# Reading a nanobody interface, one change at a time

The target is a DUF4262 domain-containing protein from the Bacillus cereus group, possibly one domain of a longer chain. The binder is a nanobody, which meets its target through three loops, CDR1, CDR2 and CDR3. Structures and outcomes alike are computed by a model that scores predicted interfaces; nothing here is measured.

Target sequence: MESFKQEQELRKKASLETFGWYTDVAEPIDVEQGILNMHTVGVEQTYKHKDFQIVVYMPPNLAHIFFSMLVERVKNGETIEVNKRYDDILENYDVYFVERTENGRNVLRMILPDKKGNFPEDEGYDPAFCNQLHEELLH

Starting nanobody: EVQLVESGGGQVETGGSLRLSCQASGSISLINLMAWFRQRPGKEREFVATIDSVTDSITYGSSVKGRFTISRDNAKSTVYLQMNSLKPEDTAVYYCYAELLYGESWGQGTQVTVSS

Predicted starting complex, target first:
């Protein structure tokens, strides 16, 4: 238990020193509704771009893959825009970003469609998929 | 796309043990959870055990709890089902299942036969 936590902290420190950012898996925003909290740390300080967040139920390794893609675009000079549809991040689907506050920080939350391709604002959106537009601050 | 290949089925006497394996390949980073289901003769497919890749939580069906153990070897992309204290009513085709972020995948199944 303790060695696992120590190993995680060492990986975060090494990634921050080497790449200027890392993926953090925080406490879920809402466990009962399956609203997770996976986010980047260090992107704003290192690249002067808002950190990213994913709240959709998915493995942390997959979230890290998405964050790595986004940070690479930022490193190449791109600014990821709010409410713009991106068709080149999630294969076969569009995604978009909204600004959210996470523990007093502003982040860009990546919004993914449900399994039918509907976004939360669409009539056919699956309510069980995830309430990704959750705005409430929990702390 | 994820492919699942089960192995380890066979015949065993009542009270015996078997270990099933399910190796995943392809886009394995998309897997949210893996599970075992079974279909007993003349019955519908039923839940046996799951291991969640997001939370690492494990759940068992009531008829196997305490006798079966699900585990994972991430280096081999393999999930196991250790079946102890087997009973004739455990006779079934056992299927590996993966739920993905978008989609799902099933194995072809492996037969387990528990004789009296």
């Amino acid at each position: 238990m303790e060695s696992f936590k120590q190993e995680q902290e060492l990986r975060k420190k090494a990634s921050l020193e080497t790449f200027g950012w890392y993926t953090d898996v925080a406490e879920p925003i809402d466990v009962e509704q399956g609203i997770l909290n996976m986010h980047t740390v260090g992107v704003e300080q290192t690249y002067k771009h808002k950190d990213f967040q994913i709240v959709v139920y998915m493995p942390p390794n997959l979230a890290h893959i998405f964050f790595s893609m986004l940070v690479e675009r930022v490193k190449n000079g791109e600014t990821i825009e709010v409410n713009k549809r991106y068709d080149d991040i999630l294969e076969n689907y569009d995604v978009y970003f909204v600004e959210r506050t996470e523990n007093g920080r502003n982040v860009l939350r990546m919004i993914l469609p449900d399994k039918k391709g509907n976004f939360p604002e669409d009539e056919g959106y699956d309510p069980a998929f995830c309430n990704q537009l959750h705005e409430e601050l929990l702390h | 796309e994820v492919q699942l290949v089960e192995s380890g089925g066979g015949q065993v006497e009542t009270g015996g043990s078997l270990r099933l394996s399910c190796q995943a390949s392809g886009s394995i980073s998309l897997i949210n959870l893996m599970a075992w289901f079974r279909q007993r003769p003349g019955k519908e497919r039923e839940f046996v055990a799951t291991i969640d890749s997001v939370t690492d939580s494990i759940t068992y069906g009531s008829s196997v709890k305490g006798r079966f153990t699900i585990s994972r070897d991430n280096a081999k992309s393999t999930v196991y089902l250790q079946m102890n204290s087997l009973k004739p009513e455990d006779t079934a085709v056992y299927y590996c299942y993966a739920e993905l972020l978008y989609g799902e995948s099933w194995g072809q199944g492996t037969q387990v036969t528990v004789s009296s």

In the starting pose, Leu30 of CDR1 rests against the target's Leu62. In CDR2, Asp52 hydrogen-bonds to the target's Tyr57, Val54 lies against Tyr57, Met58 and Pro59, and Thr55 also leans on Tyr57. In CDR3, Tyr102 nestles among the target's Leu90, Tyr93, Pro113, Asp114 and Lys115, and hydrogen-bonds to the backbone of Pro113. Each mutant below is compared with the parent, the best design so far.

## 1. Position 53

Does phenylalanine in place of Ser53 gain or lose predicted affinity for the target? Ser53 is in CDR2, where it only grazes the target's Pro59 and Pro60.

It gains, plainly, and becomes the new parent. Phe53 still just brushes the same two prolines, so the contacts don't account for the gain. The larger nonpolar surface may simply suit this greasy neighborhood.

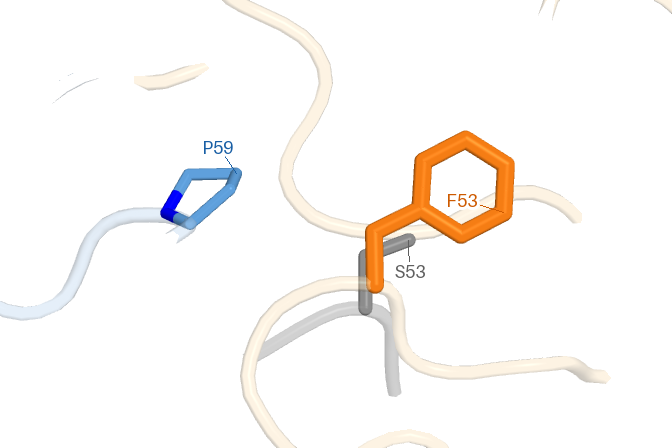
Phenylalanine in place of Ser53, near the target's Pro59, with the old side chain gray, the new one orange and the target blue. Each close-up shows one of several predicted models, with close polar atoms joined by dashes; some don't hold up in repeat predictions, and the text doesn't count them.

## 2. Positions 29, 32 and 54

Stronger binder, weaker binder or no change: where does the model put a mutant with aspartate in place of Ser29, histidine in place of Asn32 and proline in place of Val54? Ser29 lightly touches the target's Pro59, Leu62 and Ile65; Asn32 skims Tyr57, Met58 and Pro59; Val54 sits firmly on those same three.

Weaker, by a large predicted margin, so the parent stays. The model finds no pose it trusts, leaving no new contacts to read. A charge at 29, facing nonpolar residues, may contribute, but the three changes can't be separated.

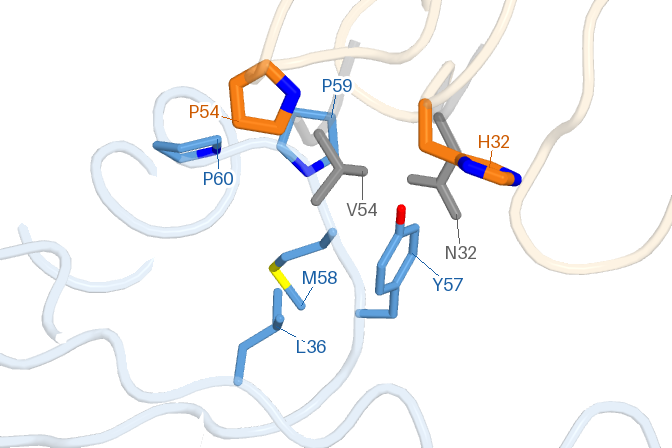
Proline in place of Val54 and histidine in place of Asn32, laid onto the earlier pose beside the target's Leu36, Tyr57, Met58, Pro59 and Pro60.

## 3. Positions 29, 53 and 54

Would tyrosine in place of Ser29, glutamine in place of Phe53 and tyrosine in place of Val54 together help or hurt predicted binding? Ser29 and Phe53 make only light contacts, with Pro59, Leu62 and Ile65 for the first and Pro59 and Pro60 for the second. Val54 is well seated on the target's Tyr57, Met58 and Pro59.

They hurt badly, and the parent is kept. Again the pose is too uncertain to interpret. Tyrosine is much bulkier than valine, so crowding at 54 is a fair suspicion, though not an isolated cause.

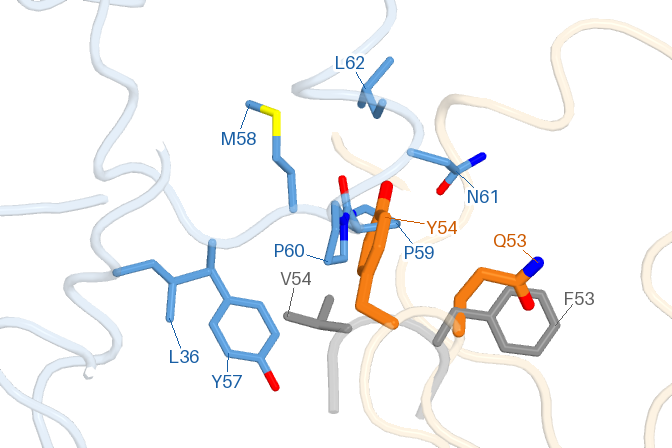
Tyrosine in place of Val54 and glutamine in place of Phe53, laid onto the earlier pose near the target's Leu36, Tyr57, Met58, Pro59, Pro60, Asn61 and Leu62.

## 4. Position 101

How does methionine in place of Leu101 look for predicted binding? Leu101, in CDR3, lightly touches the target's Val56, Tyr57, Leu62, Leu112 and Lys115.

Poor: binding is expected to weaken, and the parent stands. Yet Met101 presses more firmly on Val56, Met58 and Leu112, while Asn32 and Val54 pick up contacts too. The visible cost is that Tyr102 lets go of the target's Phe129. Perhaps the longer, more flexible side chain disturbs its neighbor.

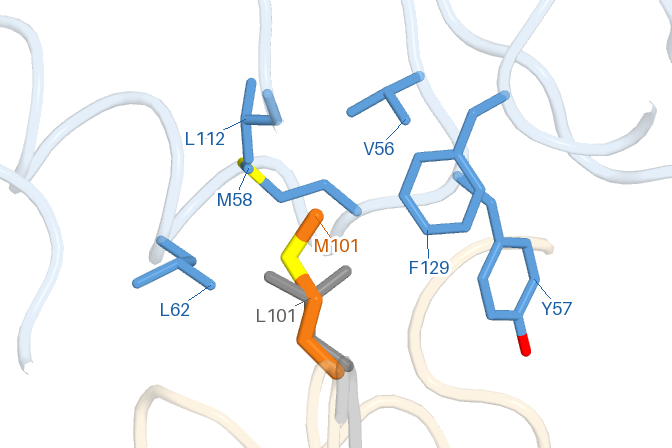
Methionine in place of Leu101, near the target's Val56, Tyr57, Met58, Leu62, Leu112 and Phe129.

## 5. Position 54

How does a mutant with leucine in place of Val54 fare against the parent in the predictions? Val54 rests on the target's Tyr57, Met58 and Pro59, and leucine is just slightly larger and equally nonpolar.

It fares far worse, so valine remains. No reliable pose emerges. Because this change stands alone, the loss belongs to position 54, and it suggests a snug spot with little room for extra bulk.

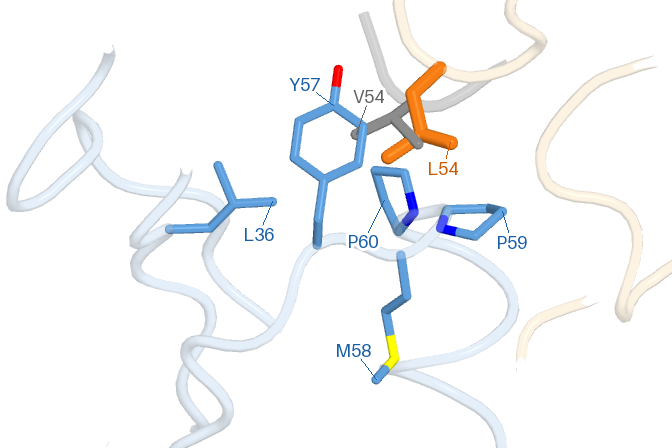
Leucine in place of Val54, laid near the target's Leu36, Tyr57, Met58, Pro59 and Pro60.

## 6. Position 29

True or false: threonine in place of Ser29 strengthens predicted binding? Ser29 makes glancing contact with the target's Pro59, Leu62 and Ile65.

False; predicted binding is about the same, and the parent keeps its serine. Thr29 now sits more squarely on Ile65, plausibly through its extra methyl group, but that contact brings no clear benefit.

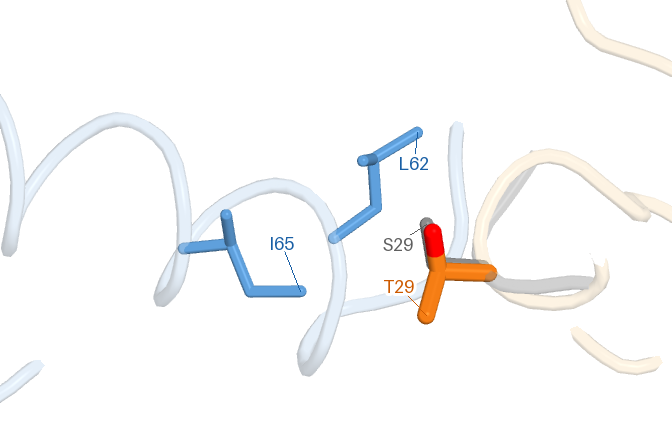
Threonine in place of Ser29, near the target's Leu62 and Ile65.

## 7. Position 52

Does asparagine in place of Asp52 gain or lose predicted affinity? The aspartate hydrogen-bonds to the target's Tyr57, and asparagine has nearly the same shape without the negative charge.

It loses affinity, and the parent goes on unchanged. The hydrogen bond survives, and Asn32 and Val54 even gain contacts, with Tyr57 and Leu36. What is missing is the charge, which probably makes for a stronger hydrogen bond.

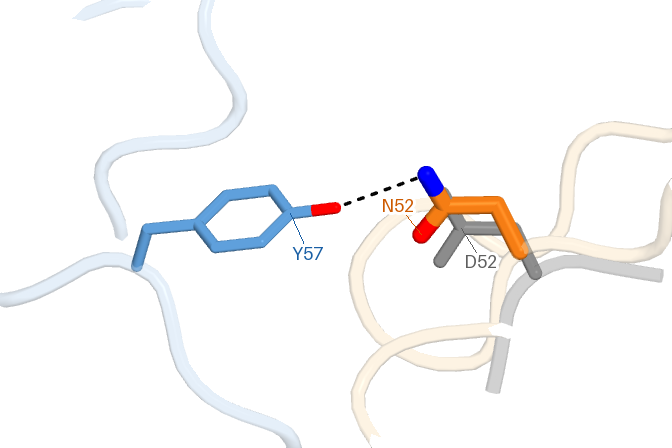
Asparagine in place of Asp52, beside the target's Tyr57.

## 8. Positions 29, 57 and 103

Stronger, weaker or no change: how would you sort threonine in place of Ser29, glutamate in place of Ser57 and serine in place of Gly103, made together? Ser29 touches the target only lightly; Ser57 in CDR2 and Gly103 in CDR3 have no steady contact with it.

Much stronger, the model predicts, and this mutant becomes the parent. Thr29 now hydrogen-bonds to the target's Asn61, Leu30 reaches Asn61 and Ile65, and Leu101 settles on Leu62. Ser103 just grazes Lys115, and Glu57 touches nothing steadily. Threonine alone made little difference earlier, so the gain may need the other changes; which one matters is unresolved.

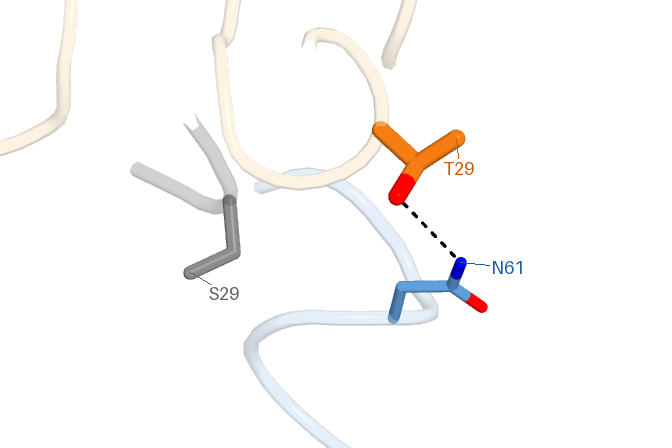
Threonine in place of Ser29, near the target's Asn61, with the old binder laid onto the new pose.

## 9. Position 55

Would isoleucine in place of Thr55 help or hurt predicted binding? In the current parent, Thr55 merely grazes the target's Tyr57.

It helps, plainly, and is carried forward in a new parent. Ile55 lies more fully against Tyr57, and a nonpolar side chain is a likely match for that aromatic ring.

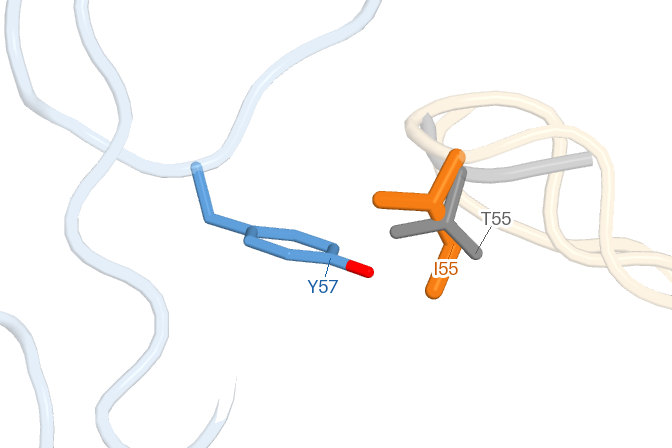
Isoleucine in place of Thr55, against the target's Tyr57.

## 10. Positions 29, 30 and 55

How does a mutant with asparagine in place of Thr29, methionine in place of Leu30 and aspartate in place of Ile55 look for predicted binding? Thr29 hydrogen-bonds to the target's Asn61, Leu30 covers Asn61, Leu62 and Ile65, and Ile55 lies on Tyr57.

Poor: binding drops sharply, and the parent stays. Asn29 shifts to Ile65, Met30 keeps only Leu62, and Asp55 scarcely meets Tyr57. Asn32 also loses its hydrogen bond to the backbone of Tyr57, and Leu101 its contacts with Leu62 and Phe129. A charge replacing a nonpolar side chain at 55 is one likely cost among several.

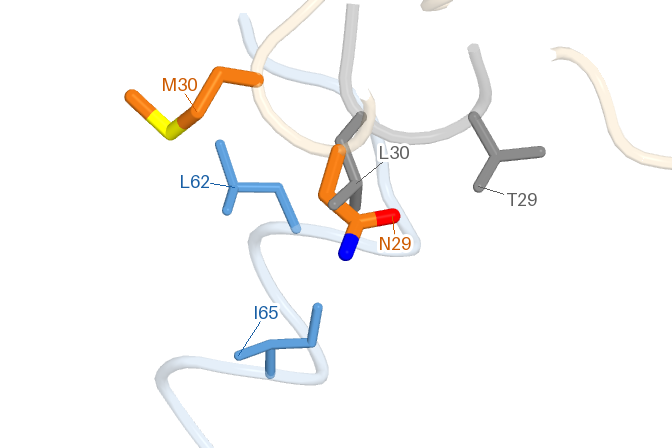
Asparagine in place of Thr29 and methionine in place of Leu30, near the target's Leu62 and Ile65, with the old binder laid onto the new pose.

## 11. Position 31

How does tyrosine in place of Ile31 compare with the parent in predicted binding? Ile31, in CDR1, only skims the target's Pro59.

About equally, so the parent is retained. Tyr31 skims Pro59 just as lightly. Leu101 and Tyr102 lose their contacts with Phe129, yet the prediction hardly moves. The side chain at 31 probably sits too far out to matter much.

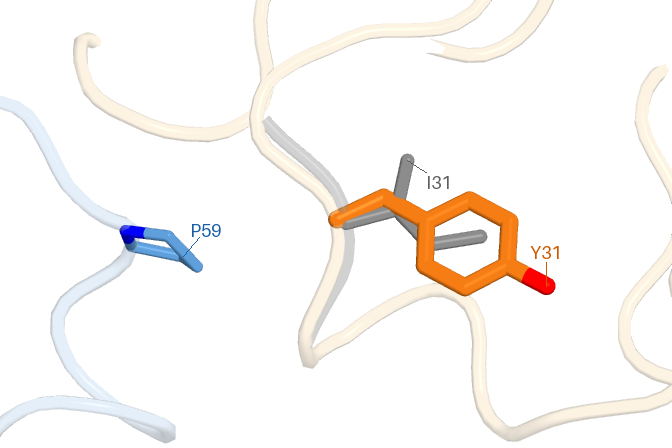
Tyrosine in place of Ile31, near the target's Pro59.

## 12. Positions 53, 101 and 102

True or false: leucine in place of Phe53, with glutamine in place of both Leu101 and Tyr102, strengthens predicted binding? Phe53 now has no steady target contact. Leu101 sits on the target's Leu62 and Phe129. Tyr102 touches Leu90, Tyr93, Pro113, Asp114, Lys115 and Phe129, and hydrogen-bonds to the backbone of Pro113.

False; binding is predicted to be far weaker, and the parent holds. The pose can't be trusted. Swapping a nonpolar and an aromatic side chain for polar ones likely strips CDR3 of its grip, though the shares of the three changes are unknown.

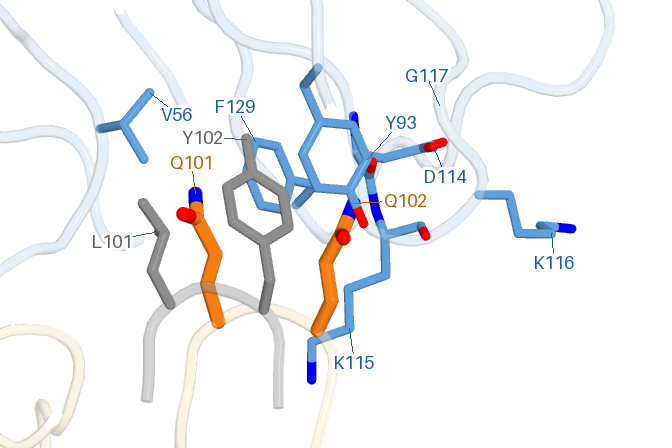
Glutamine in place of Leu101 and Tyr102, laid onto the earlier pose near the target's Val56, Tyr93, Asp114, Lys115, Lys116, Gly117 and Phe129.

## 13. Positions 29, 30 and 32

Does a mutant with arginine in place of Thr29, glycine in place of Leu30 and histidine in place of Asn32 gain or lose predicted affinity? Thr29 hydrogen-bonds to the target's Asn61, Leu30 covers Asn61, Leu62 and Ile65, and Asn32 hydrogen-bonds to the backbone of Tyr57.

It loses a great deal, and the parent remains. No dependable pose results. Glycine has no side chain to cover the nonpolar patch Leu30 occupied, a probable part of the loss, but the changes came as a set.

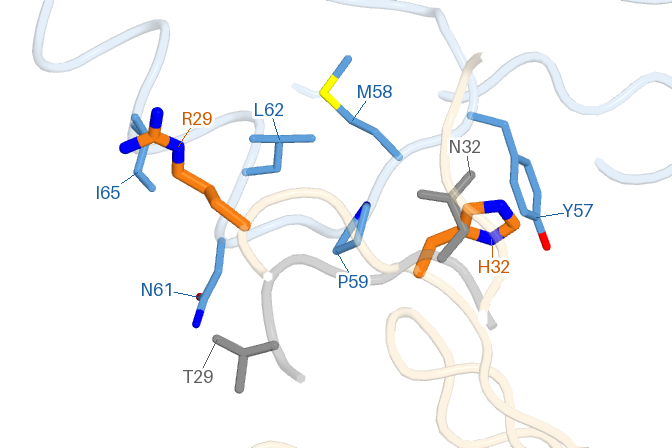
Arginine in place of Thr29 and histidine in place of Asn32, laid onto the earlier pose near the target's Tyr57, Met58, Pro59, Asn61, Leu62 and Ile65.

## 14. Position 52

Into which bin, stronger, weaker or no change, does the model place tyrosine in place of Asp52? The aspartate both hydrogen-bonds to the target's Tyr57 and lies against it.

Weaker, by a wide predicted margin; aspartate stays. The model settles on no convincing pose. Tyrosine is far larger and carries no negative charge, and either difference could be to blame.

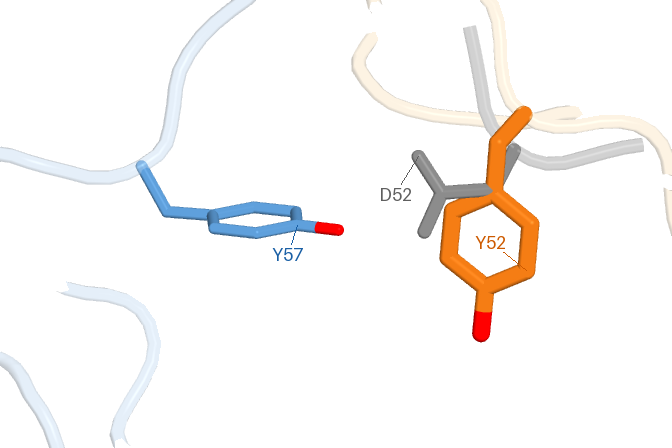
Tyrosine in place of Asp52, laid onto the earlier pose beside the target's Tyr57.

## 15. Position 30

Would phenylalanine in place of Leu30 help or hurt predicted binding? Leu30 covers the target's Asn61, Leu62 and Ile65.

It hurts, plainly though not drastically, and the parent keeps leucine. Phe30 touches the same three residues, so the contacts don't explain the loss. The bulkier ring may fit less comfortably.

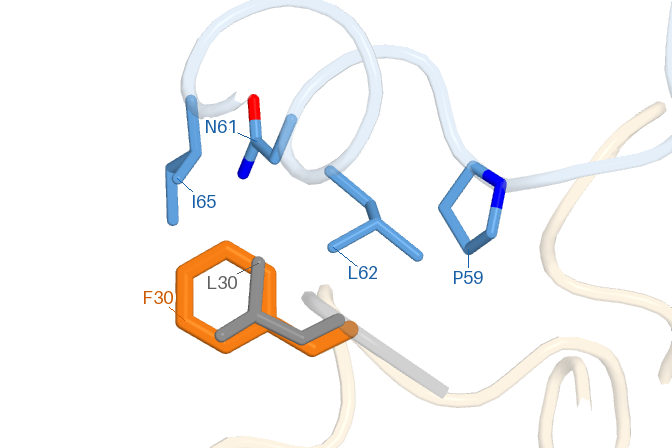
Phenylalanine in place of Leu30, near the target's Pro59, Asn61, Leu62 and Ile65.

## The design that stands

The overall best is the parent that arose with isoleucine at 55. It carries Thr29, Phe53, Ile55, Glu57 and Ser103, and its predicted binding is far better than the start's.

Final nanobody: EVQLVESGGGQVETGGSLRLSCQASGSITLINLMAWFRQRPGKEREFVATIDFVIDEITYGSSVKGRFTISRDNAKSTVYLQMNSLKPEDTAVYYCYAELLYSESWGQGTQVTVSS

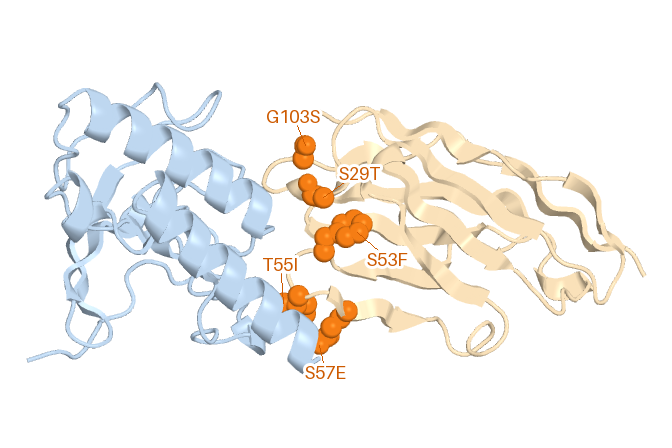
The whole final complex, target pale blue and binder pale orange, with the side chains that differ from the start as orange spheres.

## What this target wants from a binder

The predictions favor a mostly nonpolar surface facing the target's Tyr57, Met58, Pro59, Leu62 and Ile65, with a few well-placed polar contacts.

Position 52 wants aspartate: neutral asparagine weakens predicted binding even with the hydrogen bond kept, and tyrosine is much worse. Position 54 wants valine, since leucine alone is enough to undo the pose. Position 55 favors isoleucine against Tyr57; aspartate there appears only in a failed set. Position 30 favors leucine over phenylalanine, while methionine and glycine were tried only in company.

In CDR3, leucine at 101 beats methionine. Tyr102 has the broadest contacts, so an aromatic there looks worth keeping, though its loss was never tested alone. Phenylalanine at 53 helps for reasons the contacts don't show.

Threonine at 29 belongs to the best design, but its value seems to depend on context, and the separate roles of Glu57 and Ser103 remain open. Asn32 is best left alone, as histidine appears only in failed sets. Position 31 looks tolerant. Above all, the predictions advise against extra bulk at 54 and against trading away the charge at 52.